# Swapping side chains on a nanobody against an ester cyclase

A glycine, with no side chain to cover its backbone, sits between a methionine and a phenylalanine in a loop of our target, an ester cyclase from Natrialbaceae. Every structure and binding effect described here is computed, and none is measured.

Target sequence: MITTPEENKEIVRKFPEEVISEQNIDLIDEIATEDVIDHHDTFGKTQGREALKETTEYLYEAFSGPSATVKDVVAESNRVAIRWSSRGIHEGEFMGFEPTGKAYVIEVTMFARMKDGKIAERWVLSDTLGMLQQFGVIEQPNS

Starting nanobody: DVQLQASGGGSVQAGGSLRLSCVASQNMSELFFMGWYRQVPGSQRERVALIFQDFKVYAGSVEGRFTISRDNAKNSIYLQMNNLKPEDSAVYYCRAGNFKTYWGQGTQVTVSS

The two are predicted to dock like this:
Amino acid sequence: MITTPEENKEIVRKFPEEVISEQNIDLIDEIATEDVIDHHDTFGKTQGREALKETTEYLYEAFSGPSATVKDVVAESNRVAIRWSSRGIHEGEFMGFEPTGKAYVIEVTMFARMKDGKIAERWVLSDTLGMLQQFGVIEQPNS
Amino acid sequence: DVQLQASGGGSVQAGGSLRLSCVASQNMSELFFMGWYRQVPGSQRERVALIFQDFKVYAGSVEGRFTISRDNAKNSIYLQMNNLKPEDSAVYYCRAGNFKTYWGQGTQVTVSS
């Protein structure tokens, strides 16, 4: 099934808006291919829907009240680029650090390759260093 | 999966030093964090030292006495422990990873007065 760039934008928006903000993990089965490839600056390269669910569930356990607000979406052919801001509270272990109870606000970008109306491959840059600095568990470099 | 093998534990008198080593079976340059934890019987493991990128974080009880480091070329992390105290006696575990946790086998450190 070939989807238009506008349909692809709607599909990709579901990740921040529903998978993240509504914690709808099962939606991954509808929006990602079975063999989806995930290139994440935090988690490295993983393959398959189950791995994508595992990294996403790691975030659900680390952070409470996750909220993502889409800022921009562009698409051409079978490619989508999306930018969102992500918020939450550090209430679980994250990257080896105990919960701090502090809030975060970061910018996230994702570039997606679409196949048959689903995300087949994605490249995600999240601001993990920025989050840890906001939690106060690492120091910022000198200005 | 990454396998971690810790070594370098032993017995030493208070004021002495030990250097712990942890060797990974795979390329550690792809890991986002590394750390050392310790555990006394009946307690939870506690974080002693952690590396994230170029940042190092220490538990207050060991700051100034312990130094964590890594050598990506040797797939190794280290914990230099100076001015050891009896309270530092524990089983020490290395940890590495990002979203998945990899633990080494424990290595016993015993500090006598």

Numbering is sequential, not by antibody convention. Initially, binder Phe33, Leu50 and Val57 cover the target's Met95–Gly96–Phe97 loop, while binder Arg47 and Arg95 form salt bridges with target Glu98 and Glu93. Each mutant is built on and compared with the baseline, the best design so far.

1. Problem: Hypothetically, would Phe33Asn, Val57Asp and Asn98Lys make binding worse or better? Solution: Far worse, by prediction. Binder Phe33 and Val57 normally cover the target's glycine loop, and the mutant finds no reliable placement. Polar replacements probably suit that greasy surface poorly, though no swap is isolated.

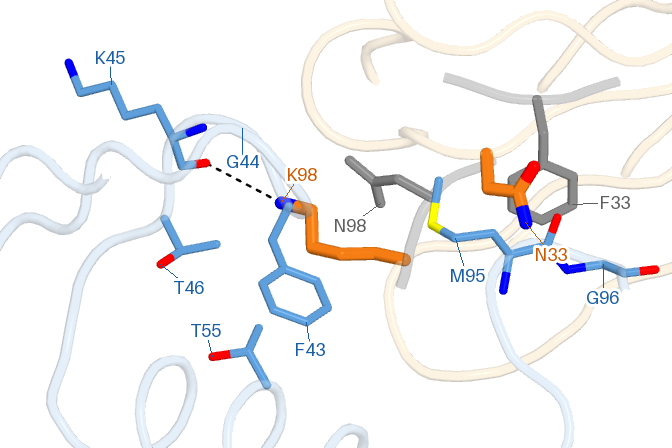
Phe33Asn and Asn98Lys near target Phe43, Met95 and Gly96, with old side chains gray, new ones orange and target residues blue. Each close-up shows one of several predicted models, with close polar atoms joined by dashes; the text follows the consensus of the predictions, so the two can differ.

2. Problem: Does Phe33Arg hurt binding? Solution: Yes, predicted binding falls sharply. This CDR1 swap removes a ring lying against target Met95 and Gly96, and the pose becomes uncertain. A flexible, charged chain seems a poor substitute for an aromatic face.

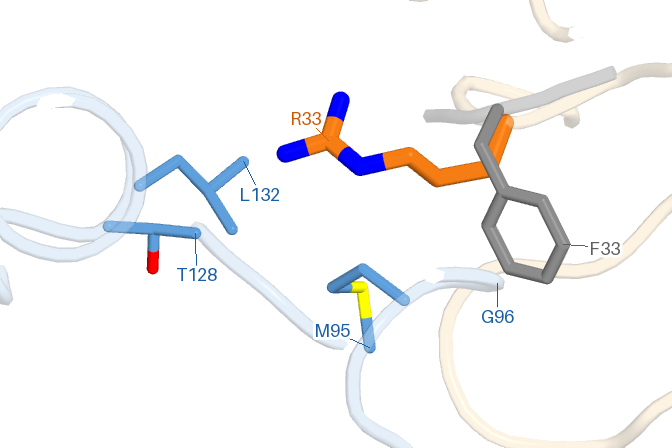
Phe33Arg, overlaid on the baseline's pose, near target Met95 and Gly96.

3. Problem: Is Leu50Gly better than the baseline, worse or the same? Solution: Worse, as modelled. Leu50 in CDR2 rests on target Gly96 and Phe97. Glycine probably leaves a gap there, and no dependable complex emerges.

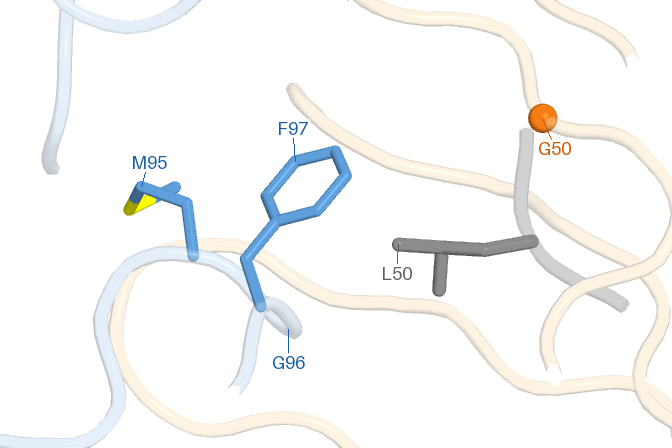
Leu50Gly beside target Met95, Gly96 and Phe97.

4. Problem: Is Phe99Ser affinity-enhancing, affinity-reducing or neutral? Solution: Affinity-enhancing, by prediction, so it becomes the baseline. Ser99 in CDR3 still meets target Phe43 and Thr55 and adds Tyr58, while binder Lys100 gains a salt bridge to target Glu54. Binder Phe52 trades target Thr128 for Ile138, leaving Thr128 to binder Phe32. The smaller residue may let the loops settle differently.

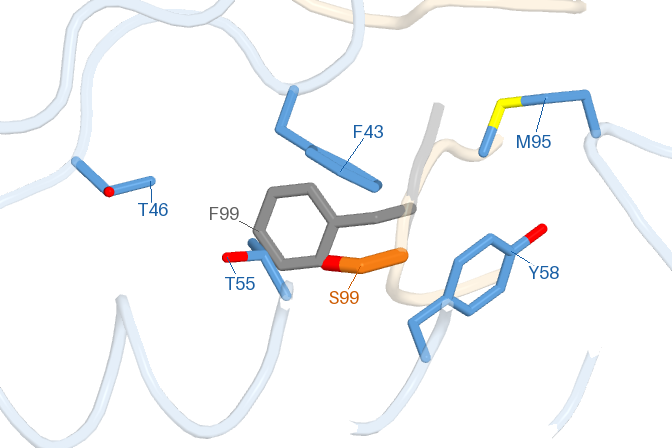
Phe99Ser beside target Phe43, Thr55 and Tyr58.

5. Problem: How does binding shift, if at all, with Phe52Tyr and Phe55Leu? Solution: Computed binding shifts far downward. Both original CDR2 rings touch target Leu129 and Ile138, and the mutant has no trustworthy pose. Adding a hydroxyl while removing a ring may disturb that packing.

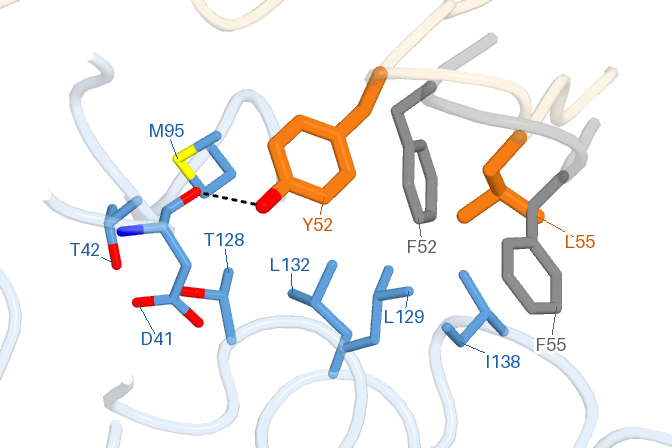
Phe52Tyr and Phe55Leu near target Leu129, Leu132 and Ile138.

6. Problem: Would Met34Val, Phe52Tyr and Phe55Leu together make binding worse or better? Solution: Neither, by prediction, and the baseline stays. Binder Tyr52 trades target Phe97 and Ile138 for Met95 and Thr128, while binder Leu55 keeps only target Ile138. Binder position 34 makes no lasting contact either way, so the contacts don't explain why valine offsets the other swaps.

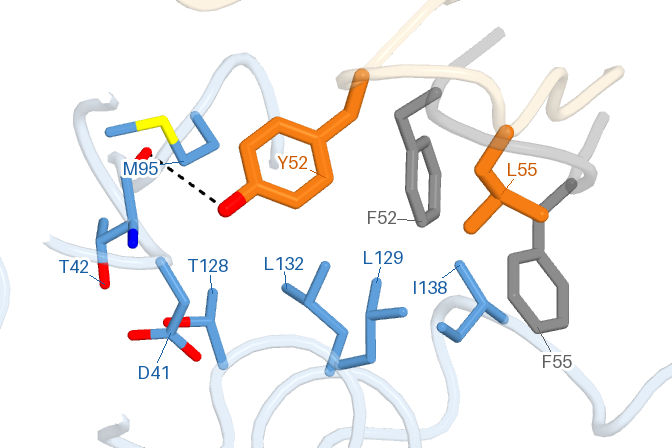
Phe52Tyr and Phe55Leu near target Met95, Thr128 and Ile138.

7. Problem: Does Phe52Tyr alone hurt binding? Solution: Yes, it hurts modelled binding. The tyrosine retains target Leu129, Leu132 and Ile138 but loses Phe97. In this background, its hydroxyl may sit awkwardly among nonpolar neighbours.

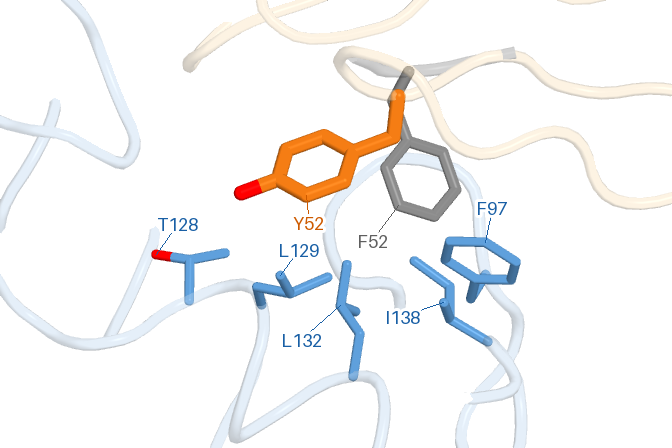
Phe52Tyr among target Phe97, Leu129, Leu132 and Ile138.

8. Problem: Is the mutant with Phe33Thr, Val57Glu and Asn98Leu better, worse or the same? Solution: Far worse, as computed, with no convincing pose. Binder Asn98 only grazes the target, so likelier causes are losing the ring over target Met95 and Gly96, or placing a charge beside target Phe97.

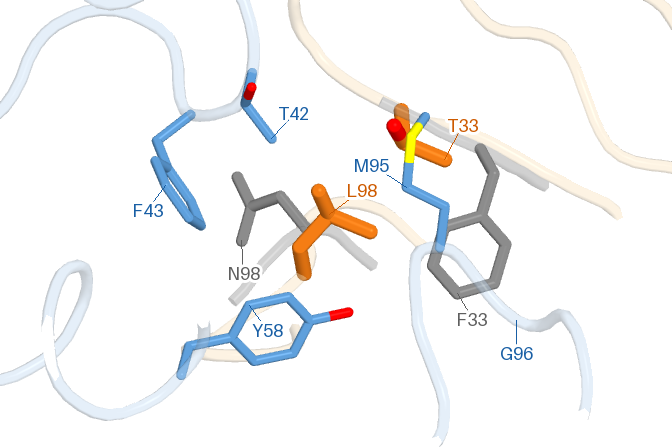
Phe33Thr and Asn98Leu near target Phe43, Tyr58, Met95 and Gly96.

9. Problem: Do Phe32His and Val57Leu enhance affinity, reduce it or leave it alone? Solution: They greatly reduce predicted affinity. In the baseline, binder Phe32 meets target Thr42, Met95, Thr128 and Leu132, and binder Val57 meets target Phe97. The mutant cannot be placed reliably, perhaps because of histidine's polarity, leucine's bulk or both.

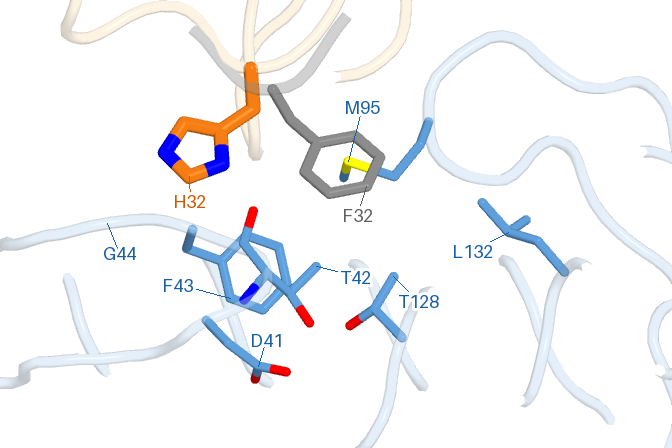
Phe32His near target Thr42, Met95, Thr128 and Leu132.

10. Problem: Which way, if any, does binding move with Phe33Trp and Phe52Tyr? Solution: Upward, by prediction, and both swaps join the baseline. Binder Trp33 still covers target Met95 and Gly96, while binder Tyr52 keeps just target Leu129 and Leu132. Binder Asn98 and Ser99 gain hydrogen bonds to the target's Thr42 backbone and Glu54, respectively, as binder Phe32 disengages. Since Phe52Tyr alone fares worse, tryptophan's broader face probably drives the gain.

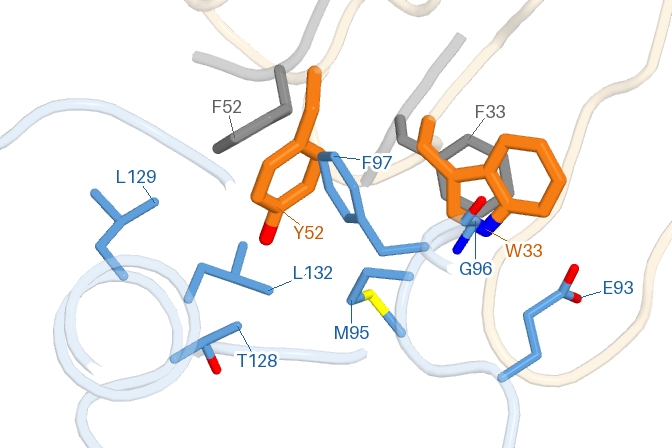
Phe33Trp and Phe52Tyr near target Met95, Gly96, Leu129 and Leu132.

11. Problem: Would Phe55Leu, Lys100His and Thr101Ser make binding worse or better? Solution: Worse, as modelled. Binder Leu55 preserves the contacts with target Leu129 and Ile138, but binder His100 loses the salt bridge to target Glu54, and binder Asn98 loses its hydrogen bond. Those polar losses may contribute, though the swaps cannot be separated.

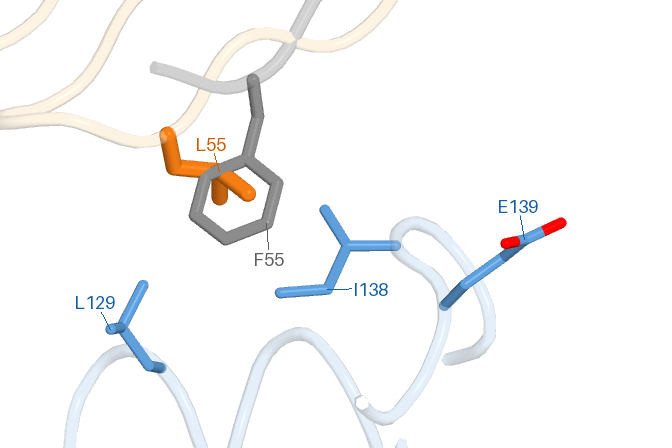
Phe55Leu beside target Leu129 and Ile138.

12. Problem: Do Phe32Trp, Lys56Thr and Thr101Ser hurt binding? Solution: No, they help predicted binding greatly, and all three carry forward. Where binder Phe32 has no stable partner, Trp32 nestles against target Phe43, Thr55, Tyr58 and Met95. Binder Arg47 also reaches target Phe97, although binder Asn98 gives up its hydrogen bond. With binder Thr56 out of steady contact and Ser101 merely brushing target Glu93, the larger ring is a plausible but unproven explanation.

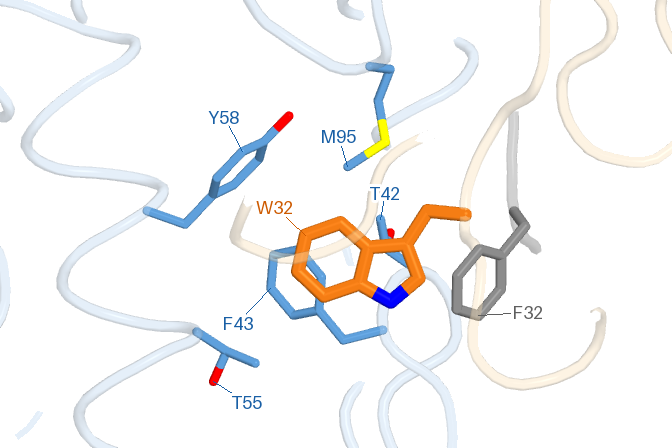
Phe32Trp among target Phe43, Thr55, Tyr58 and Met95.

13. Problem: Is Met34Val better than the baseline, worse or the same? Solution: About the same, by prediction, so it is not kept. Neither side chain at this CDR1 position consistently touches the target.

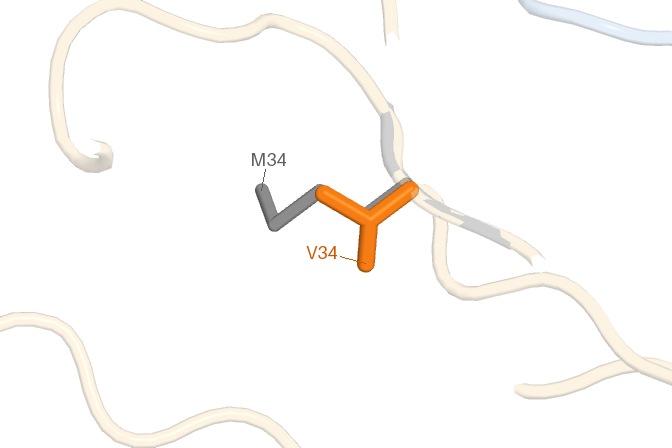
Met34Val, with no target residue near enough to draw.

14. Problem: Are Trp32Arg and Phe55Asp together affinity-enhancing, affinity-reducing or neutral? Solution: Affinity-reducing, as computed. Binder Arg32 hydrogen-bonds to the backbone of target Asp41 and Thr42 and keeps Phe43, but loses Thr55, Tyr58 and Met95. Binder Asp55 meets target Ile138 instead of Leu129. The new bonds apparently cannot make up for lost packing and a charge against a nonpolar surface.

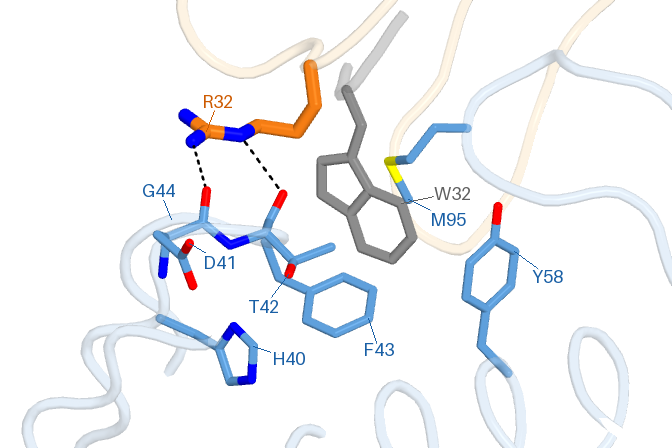
Trp32Arg near target Asp41, Thr42 and Phe43.

15. Problem: How does binding shift, if at all, with Trp32Tyr, Leu50Lys and Asn98Tyr? Solution: Predicted binding drops steeply, and the pose is unresolved. The swaps shrink the ring facing target Phe43, put a charge by target Gly96 and Phe97, and add bulk near target Tyr58. Any of these could contribute.

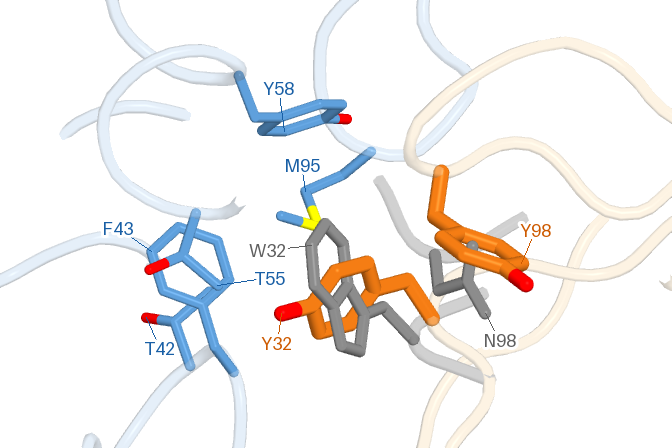
Trp32Tyr and Asn98Tyr, overlaid on the baseline's pose, near target Phe43, Tyr58 and Met95.

16. Problem: Hypothetically, would Glu30Lys make binding worse or better? Solution: Neither, as modelled, and the baseline stands. This CDR1 position has no regular target partner before or after, which probably explains why reversing its charge matters so little.

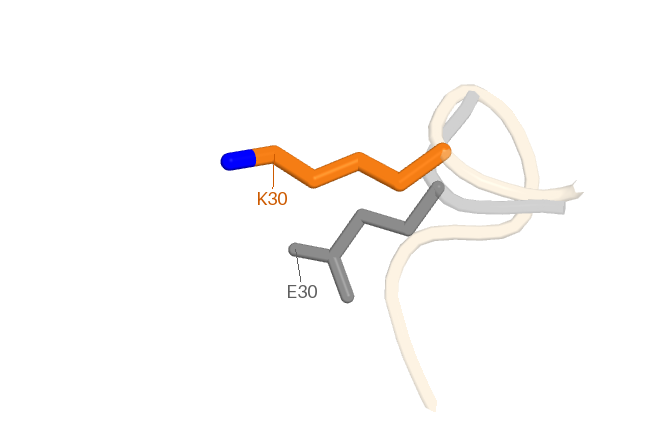
Glu30Lys, with no target residue within drawing range.

17. Problem: Do Phe55Leu and Asn98Phe hurt binding? Solution: Yes, predicted binding suffers badly. Binder Leu55 meets target Ile138 in place of Leu129, and binder Phe98 only skims target Phe43 and Tyr58. Meanwhile, binder Trp32 loses target Phe43, Thr55 and Tyr58. The new ring may crowd the tryptophan out, though neither swap is tested alone.

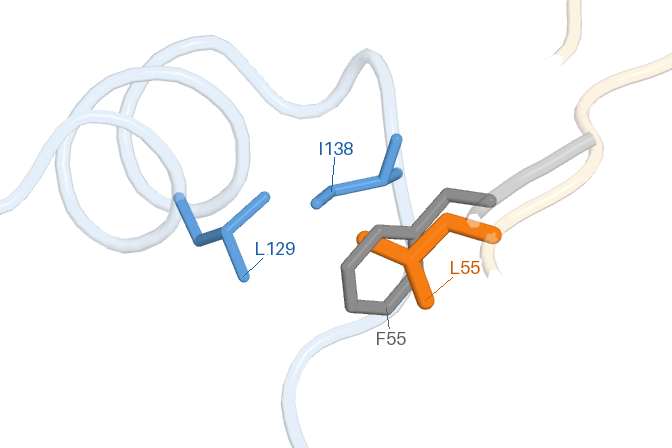
Phe55Leu near target Leu129 and Ile138.

The best design overall is mutant 12, predicted to bind far better than the start. It carries Phe32Trp, Phe33Trp, Phe52Tyr, Lys56Thr, Phe99Ser and Thr101Ser.

Final nanobody: DVQLQASGGGSVQAGGSLRLSCVASQNMSELWWMGWYRQVPGSQRERVALIYQDFTVYAGSVEGRFTISRDNAKNSIYLQMNNLKPEDSAVYYCRAGNSKSYWGQGTQVTVSS

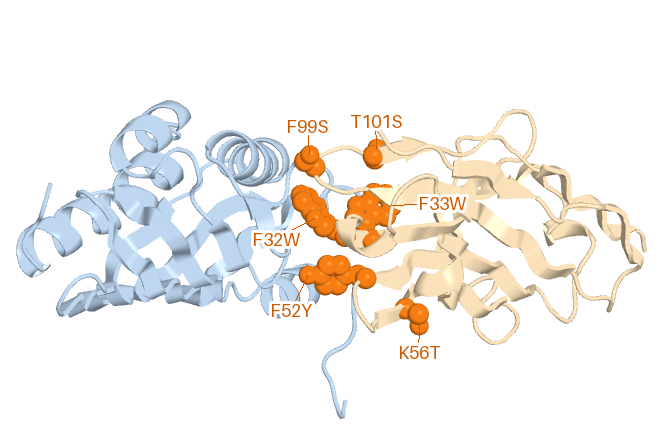
The whole final complex, with the target pale blue, the binder pale orange and side chains that differ from the start as orange spheres.

So what does this target want? The predictions favor broad aromatic rings in CDR1: Trp32 against target Phe43, Thr55, Tyr58 and Met95, and Trp33 across target Met95 and Gly96. In CDR2, they favor nonpolar Leu50 and Val57 around target Phe97, with rings at binder positions 52 and 55 facing target Leu132 and Leu129. Tyrosine at 52 is no advantage by itself. Polar links complete the modelled interface: binder Arg47 and Arg95 pair with target Glu98 and Glu93, and binder Gln53 hydrogen-bonds to the backbone of target Asp41.

In CDR3, the predictions prefer serine to phenylalanine at 99. They argue against glycine at binder position 50 and against polar or charged replacements for the ring at 33. On the weaker evidence of combined swaps, they also discourage charges at binder positions 32, 50, 55 and 57, losing the lysine at 100, and extra bulk at 98.